# A helical minibinder against the bS18 alanine N-acetyltransferase

The starting design is a 64-residue minibinder with two helices and a short C-terminal tail. It lies across a bacterial enzyme, [ribosomal protein bS18]-alanine N-acetyltransferase.

Target sequence: MAKVEDLEEILSIERVSFPNPYTLKLFQMELYLDIAHLLIAKKQGRVVGYIDFWHVGPEIHLVNIAVHPEYRRHGIGESLMRTMVSYGEGNHVEEIYLDVRVSNKGAIALYEKYGFKTSSVRKAYYKDNNEDALVMRKGMGGRP

Starting binder: MDARERKFFDLAVKAGKYMTIELEREIKERGLSEEEQKALAARYGEQYELAVLHMYELSKKPQN

Predicted complex (target, then binder):
């Protein structure tokens, strides 16, 4: 679990990963909300990635996942995904949902590796560039 | 309300629904005093209110 002292490192990753980054205040609220789970990956004492998801009844909703650019292709994204899936297995979660930009092929490939399938498309979902989102779902029927 | 705002709002409402179910379950299962029940309900109420406001703020920040 992330702590308050981790937030500046999380923000540094956020700022280089997204054109419209979340603020410190938004991440602080993720730490306060009981449904929110902000988890970090560290290498040699440094935060190198994070995953943020909400546990809502029998569902998990992935909010965000990011890996520091210098640590991509080092299995960090896979480790974070595995941790969320394991949390779901341990908490009787039935389904995990996410929205992802249709252009984000790396993220889509990662999600497919973990058993997510596209279920629908949300047209012009992302306001910054009117990009469509894929809605992807993973059933928690005993297979990761 | 646009599609992203609606998605986050619907999710916050769903969270509130499950918080209510969990509160009722804890009251039945734990034999809580009246004071403990009020404190737990106040906690869930605060969490719901903050989740609604927070999810609205997040809906304005398209990420993935």
């Amino acid at each position: 679990m992330a702590k308050v002292e981790d937030l500046e490192e999380i923000l540094s990753i956020e700022r280089v990963s997204f054109p419209n980054p979340y603020t410190l205040k938004l991440f602080q609220m993720e730490l306060y909300l009981d449904i929110a789970h902000l988890l970090i990956a560290k290498k040699q004492g440094r935060v190198v990635g994070y995953i943020d998801f909400w546990h809502v009844g029998p569902e998990i909703h992935l909010v965000n996942i990011a890996v520091h650019p210098e640590y991509r292709r080092h299995g960090i994204g896979e480790s974070l995904m595995r941790t969320m899936v394991s949390y779901g297995e341990g908490n009787h979660v039935e389904e995990i949902y996410l929205d992802v930009r249709v252009s984000n092929k790396g993220a889509i490939a990662l999600y497919e590796k973990y058993g997510f399938k596209t279920s629908s498309v949300r047209k012009a979902y992302y306001k910054d560039n009117n990009e469509d989102a894929l809605v992807m779902r993973k059933g928690m029927g005993g297979r990761p | 309300m646009d599609a992203r705002e609606r998605k986050f709002f619907d999710l916050a409402v769903k969270a509130g629904k499950y918080m209510t179910i969990e509160l009722e379950r804890e009251i039945k299962e734990r034999g809580l005093s009246e004071e403990e029940q009020k404190a737990l309900a106040a906690r869930y109420g605060e969490q719901y209110e903050l989740a609604v406001l927070h999810m609205y703020e997040l809906s304005k920040k398209p990420q993935n």

Helix 1 of the binder runs from the target loop bearing Tyr125 and Lys127, over the strand residues Trp54, Val56 and His61, to the turn at Gly57 and Pro58. Helix 2 covers a largely hydrophobic patch made by target Leu26, Met29, Tyr32 and Leu33, with polar links to Glu30 and Asp34. The tail reaches in among target Phe18, Tyr22, Arg101 and Tyr126.

Every structure and every effect described here rests on computational prediction rather than measurement. Each design is compared with its parent sequence, the best one found up to that point.

## The helices and their footing

The design carrying R4Q and E46R is predicted to bind more tightly, and it becomes the parent sequence. Near the start of helix 1, binder Arg4 simply rests against target Tyr125. Glutamine keeps that contact, hydrogen bonds to the Tyr125 backbone and also bonds to Lys127. A neutral amide plausibly suits the neighborhood of a lysine better than a positive charge does. In helix 2, binder Glu46 gives up its hydrogen bond to target Tyr32, and the arginine finds no lasting partner. The contacts point to position 4, although this design does not separate the mutations.

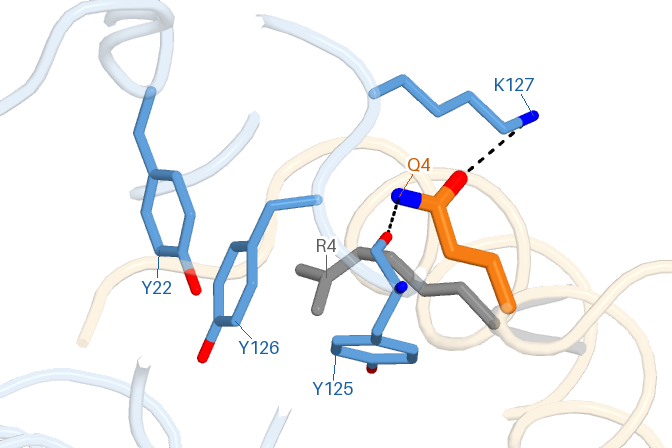
R4Q, with the old side chain in gray, the new one in orange, and target Tyr22, Tyr125, Tyr126 and Lys127 in blue. Dashes in these pictures mark polar contacts in a single prediction; some don't hold up in repeat predictions, and the text doesn't count them.

With H54W and P62L, the modelled interaction gets weaker, so neither is kept. Binder His54, in helix 2, sits among target Leu26, Met29 and Leu33 and hydrogen bonds to Glu30. Tryptophan bonds to the Leu26 backbone instead and extends to the target's Tyr22 and Trp54. In the tail, Leu62 trades proline's contacts with target Tyr125 and Tyr126 for a backbone hydrogen bond to Lys127. The whole binder shifts, perhaps to accommodate the larger ring or because the tail has lost proline's stiffness.

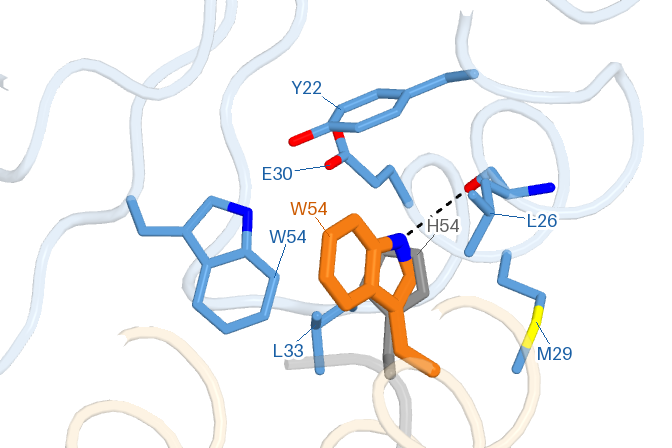
H54W among target Tyr22, Leu26, Met29, Glu30, Leu33 and Trp54.

L58V strengthens the modelled interaction and is carried forward. Near the end of helix 2, valine retains leucine's contacts with target Tyr22, Leu26 and Trp54 and adds Val63. Farther back along the helix, binder Leu50 and Leu53 both pick up target Met29. When a smaller side chain brings new contacts, a likely explanation is that it lets the helix settle more closely onto the surface.

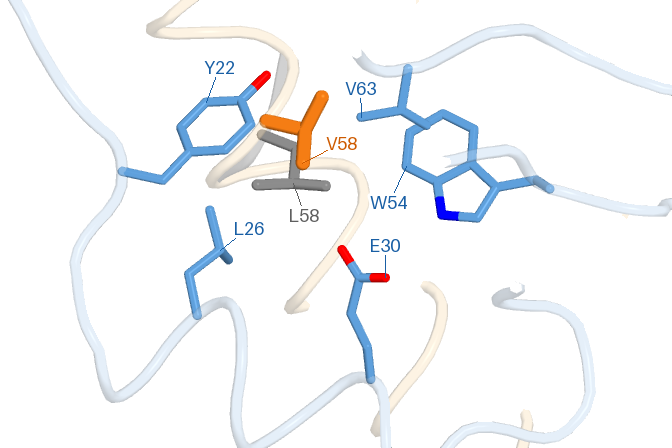
L58V with target Tyr22, Leu26, Glu30, Trp54 and Val63.

## The tip of the tail and the face of helix 2

After N64Y, the binder is predicted to bind much more weakly, and the parent sequence stands. The binder's terminal Asn64 hydrogen bonds to target Tyr111 and the Asp99 backbone, while its own backbone pairs with that of Arg101. Tyrosine lies against target Phe18, Ile65 and Tyr111, but of the hydrogen bonds only a backbone link to Tyr126 survives. This site appears to reward a small, well-placed amide over a broad aromatic surface.

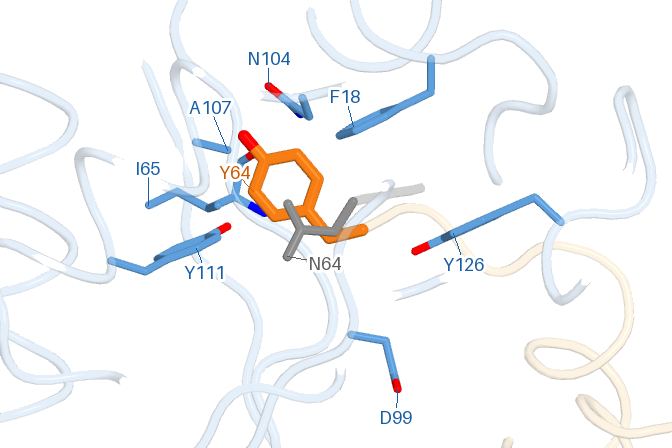
N64Y near target Phe18, Ile65, Asp99, Tyr111 and Tyr126.

Combining Q47A with H54Y makes the modelled interaction far weaker, and the pair is dropped. Binder Gln47 ties helix 2 to the target backbone at Tyr32 and Asp34, whereas alanine only grazes Leu33. The nearby salt bridge from binder Arg43 to target Asp34 also disappears. Tyr54 preserves the histidine's contacts, including hydrogen bonds to target Glu30 and Trp54, and adds Ala36. The missing glutamine is the more visible loss, but crowding by tyrosine cannot be excluded.

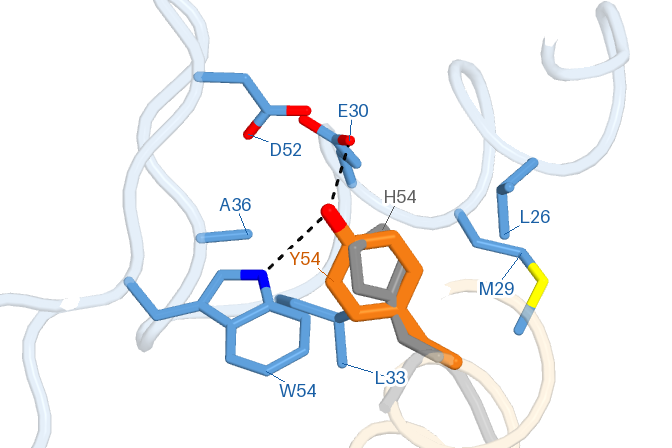
H54Y with target Leu26, Met29, Glu30, Leu33, Ala36 and Trp54.

## The target's flanking loops

Q4R, which restores the starting residue, is predicted to bind more weakly, so glutamine stays. Arginine can hydrogen bond to target Tyr125, but it lacks glutamine's bonds to the Tyr125 backbone and to Lys127. Binder Ala3 and Lys7 also lose touch with that tyrosine. Because position 4 changes alone here, the result supports the idea that glutamine contributes to the earlier gain.

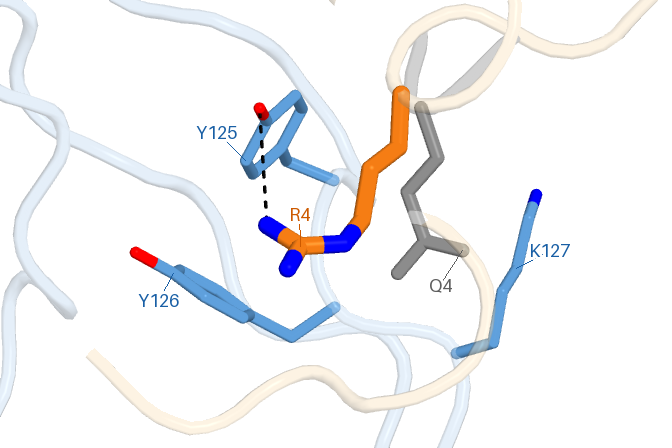
Q4R beside target Tyr125, Tyr126 and Lys127.

L50R together with K61G greatly weakens the modelled interaction, and both are set aside. Binder Leu50 covers target Met29, Tyr32 and Leu33, a nonpolar surface that the charged arginine only skims. In the tail, Lys61 lies along target Asn20 and Tyr22, with hydrogen bonds to Tyr22 and the Pro21 backbone. Glycine retains just a faint contact with Tyr22 and probably loosens the tail. Either loss could account for the result.

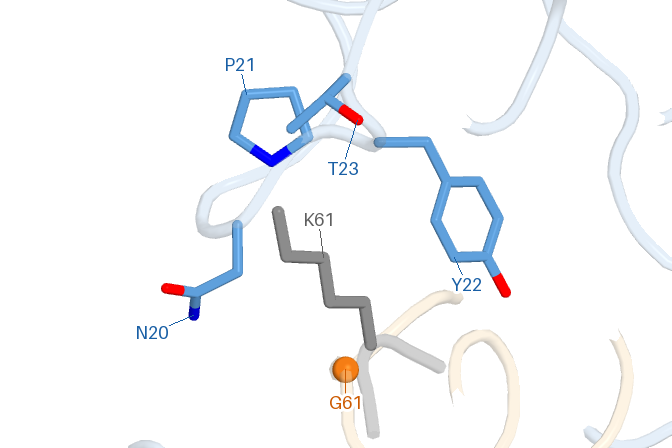
K61G beside target Asn20, Pro21, Tyr22 and Thr23.

The Y18R design is predicted to bind more weakly and is not retained. Binder Tyr18, in helix 1, lays its ring over target Val56, Gly57 and Pro58. Arginine keeps Gly57 but turns to hydrogen bond with His55, while on helix 2 binder Leu50 and Leu53 lose target Met29. The new polar bonds apparently do not repay the lost nonpolar contact.

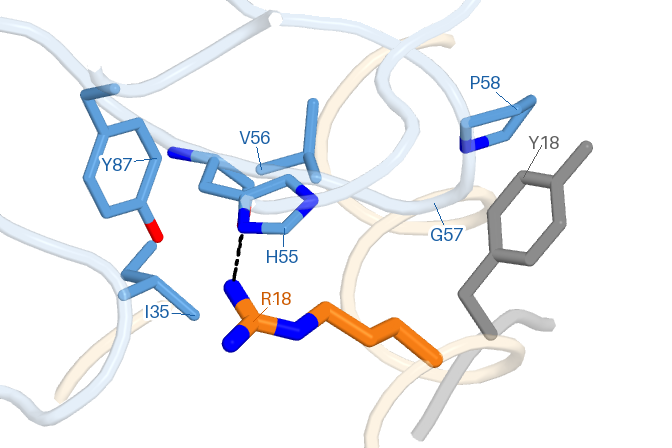
Y18R with target Ile35, His55, Val56, Gly57, Pro58 and Tyr87.

## Helix 1 over the strands

When L11F accompanies Y18R, the modelled interaction gets much weaker, leaving the parent sequence unchanged. Binder Leu11 fits against target Trp54 and His61. Phenylalanine keeps Trp54 but exchanges His61 for Val56 and Tyr97. Arg18 now covers the same turn as the tyrosine it replaces, yet helix 2 again loses contacts with target Met29 and Leu33. The drop exceeds that of Y18R alone, suggesting that a bulky ring at position 11 adds a penalty, at least in this combination.

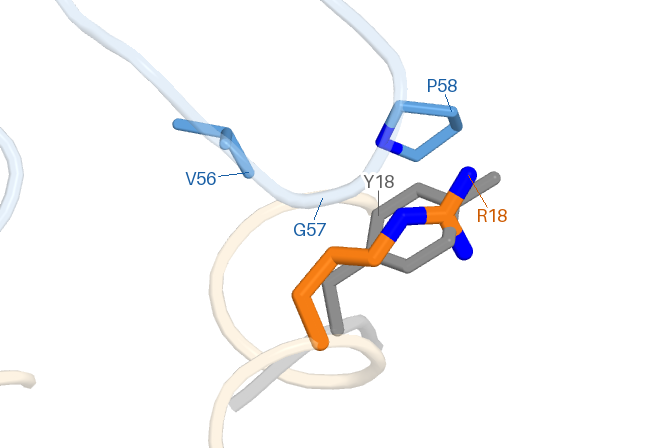
Y18R at target Val56, Gly57 and Pro58.

With K7W and L53P, the binder is predicted to bind more tightly, and both mutations enter the parent sequence. Binder Lys7 forms a salt bridge with target Asp99 and lies beside Arg122 and Tyr125. Tryptophan keeps a link to Asp99 as a hydrogen bond while reaching target Trp54 and Val63. An indole, with its NH donor and broad nonpolar face, seems well matched to such a mixed site. Pro53 gives up leucine's contact with target Met29, and proline usually strains a helix. The contacts offer no reason for it to help, and its separate effect is unknown.

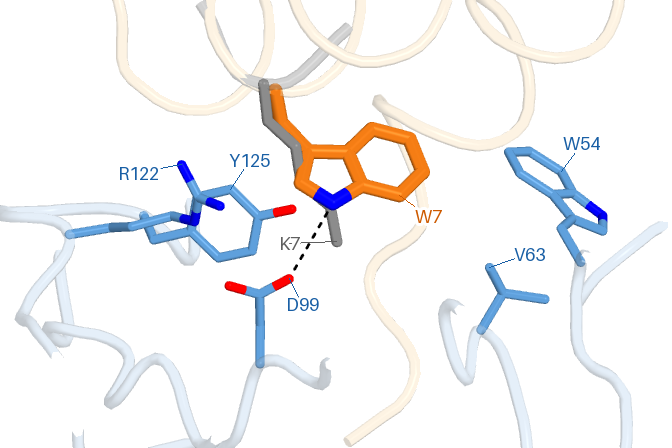
K7W among target Trp54, Val63, Asp99, Arg122 and Tyr125.

## Around target Leu33 and Asp34

A51E makes the modelled interaction far weaker and is discarded. Binder Ala51, in helix 2, points its methyl group at target Leu33. With glutamate there, the binder cannot be placed reliably, so no new contacts can be described. A reasonable inference is that a larger, charged group does not fit this close hydrophobic approach.

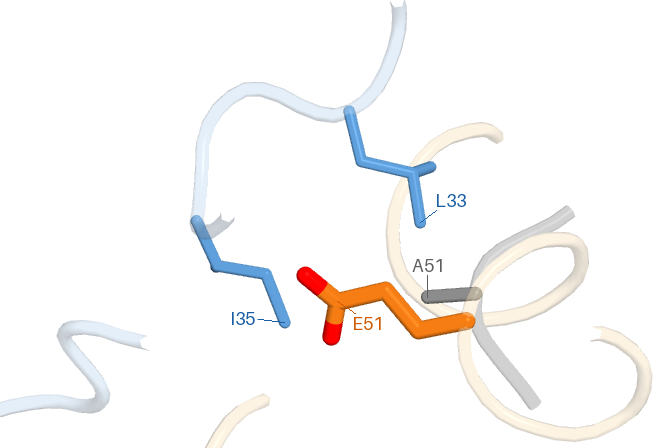
A51E, with the variant superimposed on the parent's pose, beside target Leu33 and Ile35.

The design with Q4H and R43G is predicted to bind more weakly, and the parent sequence is kept. His4 merely brushes target Tyr125, without glutamine's hydrogen bond to its backbone, and binder Asp2 loses a salt bridge to target Lys127. In helix 2, Gly43 removes the salt bridge to target Asp34 and may make the helix less stable. The cost could arise at either site.

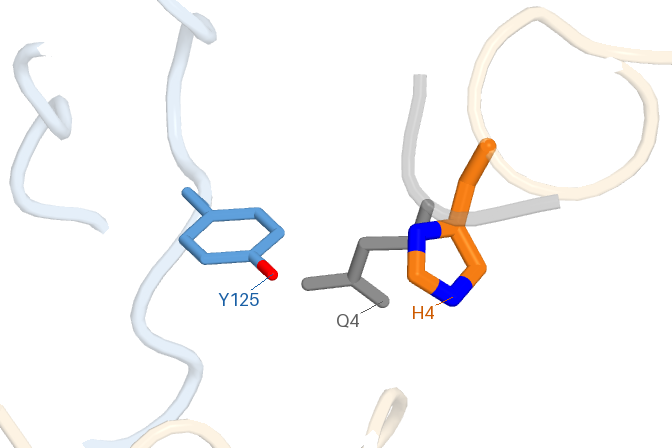
Q4H beside target Tyr125, with the parent binder superimposed on the new pose.

## Polar contacts of the tail and helices

Q63M weakens the modelled interaction, so glutamine remains. In the tail, binder Gln63 nestles against the target's Phe18, Tyr22 and Asn64 and hydrogen bonds to Glu14 and the Asn20 backbone. Methionine occupies the same place and also touches Pro21, but it makes neither bond. Filling this space is probably not enough when its polar groups go unanswered.

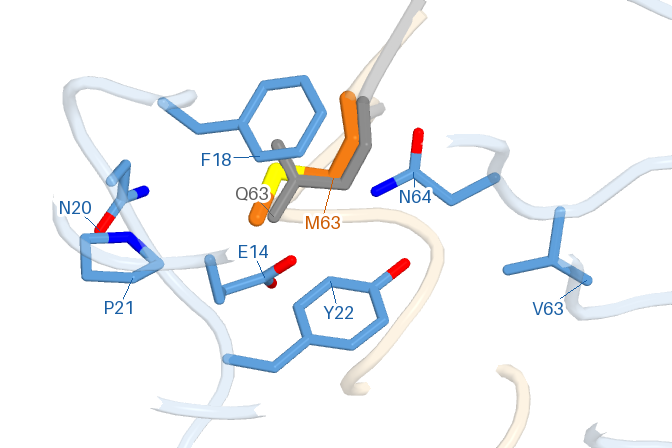
Q63M among target Glu14, Phe18, Asn20, Pro21, Tyr22 and Asn64.

R43V leaves predicted binding about the same and is not adopted. The salt bridge from binder Arg43 to target Asp34 vanishes, and valine makes no persistent contact in its place. That bridge thus seems dispensable, as charge pairs open to water often are. By inference, the cost of Q4H with R43G lies more with the histidine or with glycine's flexibility.

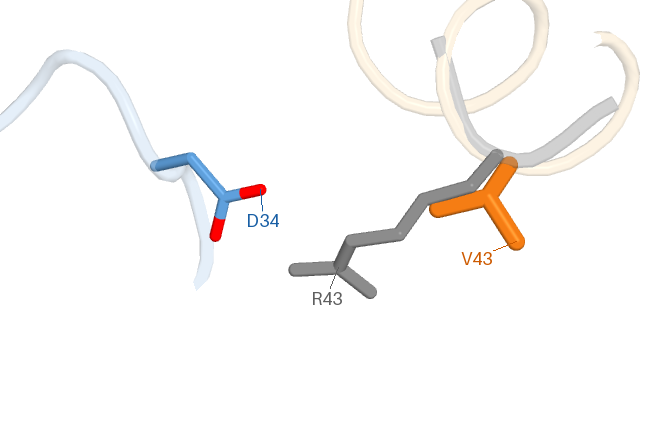
R43V near target Asp34.

For Q47R with Q63H, the modelled interaction gets weaker, and neither mutation is carried on. Arg47 forms a salt bridge with target Asp34, but binder Arg43 loses its own, and the glutamine's bonds to the target backbone are gone. His63 keeps the hydrogen bond to target Glu14 but lacks the one to the Asn20 backbone. Both mutations sacrifice bonds to the target's main chain, a plausible cause that cannot be apportioned between them.

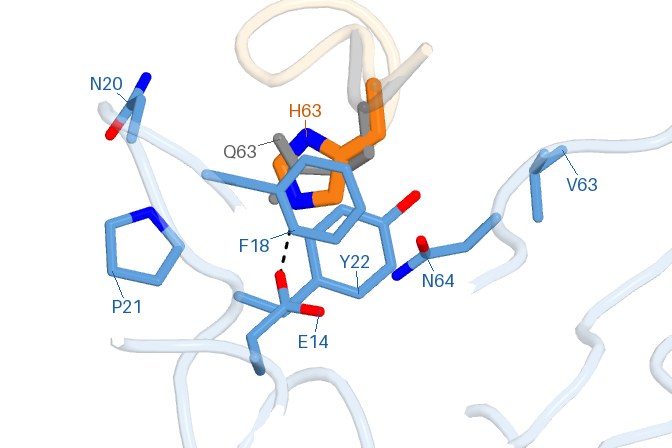
Q63H with target Glu14, Phe18, Asn20, Pro21, Tyr22 and Asn64.

A binder bearing K14E and H54F is predicted to bind much more weakly and does not replace the parent sequence. In helix 1, Lys14 pairs with target Glu59. Glutamate brings a like charge instead and makes only glancing contact with Val56 and Pro58. Phe54 keeps the histidine's neighbors but cannot hydrogen bond to target Glu30. Each mutation deprives a target carboxylate of its partner, and both may contribute.

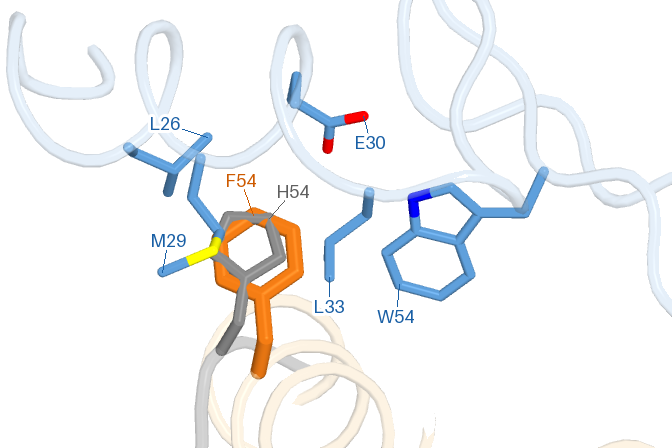
H54F among target Leu26, Met29, Glu30, Leu33 and Trp54.

## What the target asks of a binder

The best design carries R4Q, K7W, E46R, L53P and L58V, and it is predicted to bind far more tightly than the starting design, in a confidently modelled pose.

Final binder: MDAQERWFFDLAVKAGKYMTIELEREIKERGLSEEEQKALAARYGRQYELAVPHMYEVSKKPQN

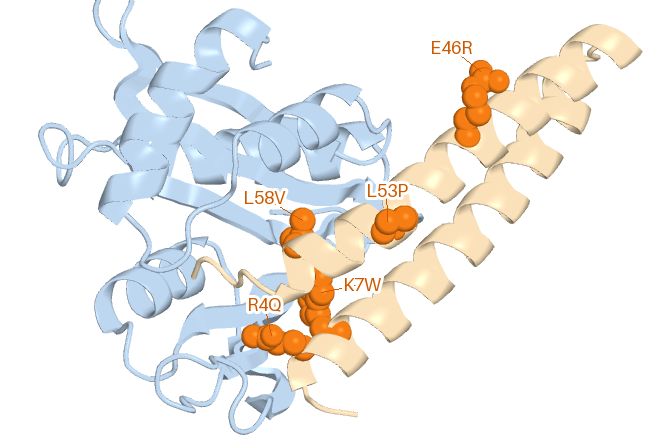
The final complex, with the target in pale blue, the binder in pale orange, and side chains that differ from the start as orange spheres.

Along binder helix 1, the predictions favor glutamine at position 4 for the target's Tyr125 loop and tyrosine over arginine at 18 for the turn at Pro58. They also support tryptophan at 7, leucine at 11 and a positive charge at 14, although those positions change only in paired mutations.

On helix 2, they favor modestly sized nonpolar residues against the hydrophobic patch: alanine at 51, valine at 58 and probably leucine at 50. Binder Gln47 and His54 supply hydrogen bonds, and every design that replaces either is predicted to bind more weakly, always with a second mutation present. Position 43 tolerates valine, while binder Arg46 and Pro53 make no steady contribution to the contacts and may be passengers.

In the tail, the predictions favor the amides of Gln63 and Asn64, with Lys61 as a likely support. They argue against charges on the hydrophobic patch, larger rings at binder positions 11, 54 and 64, and mutations that give up a side chain's hydrogen bond to the target backbone.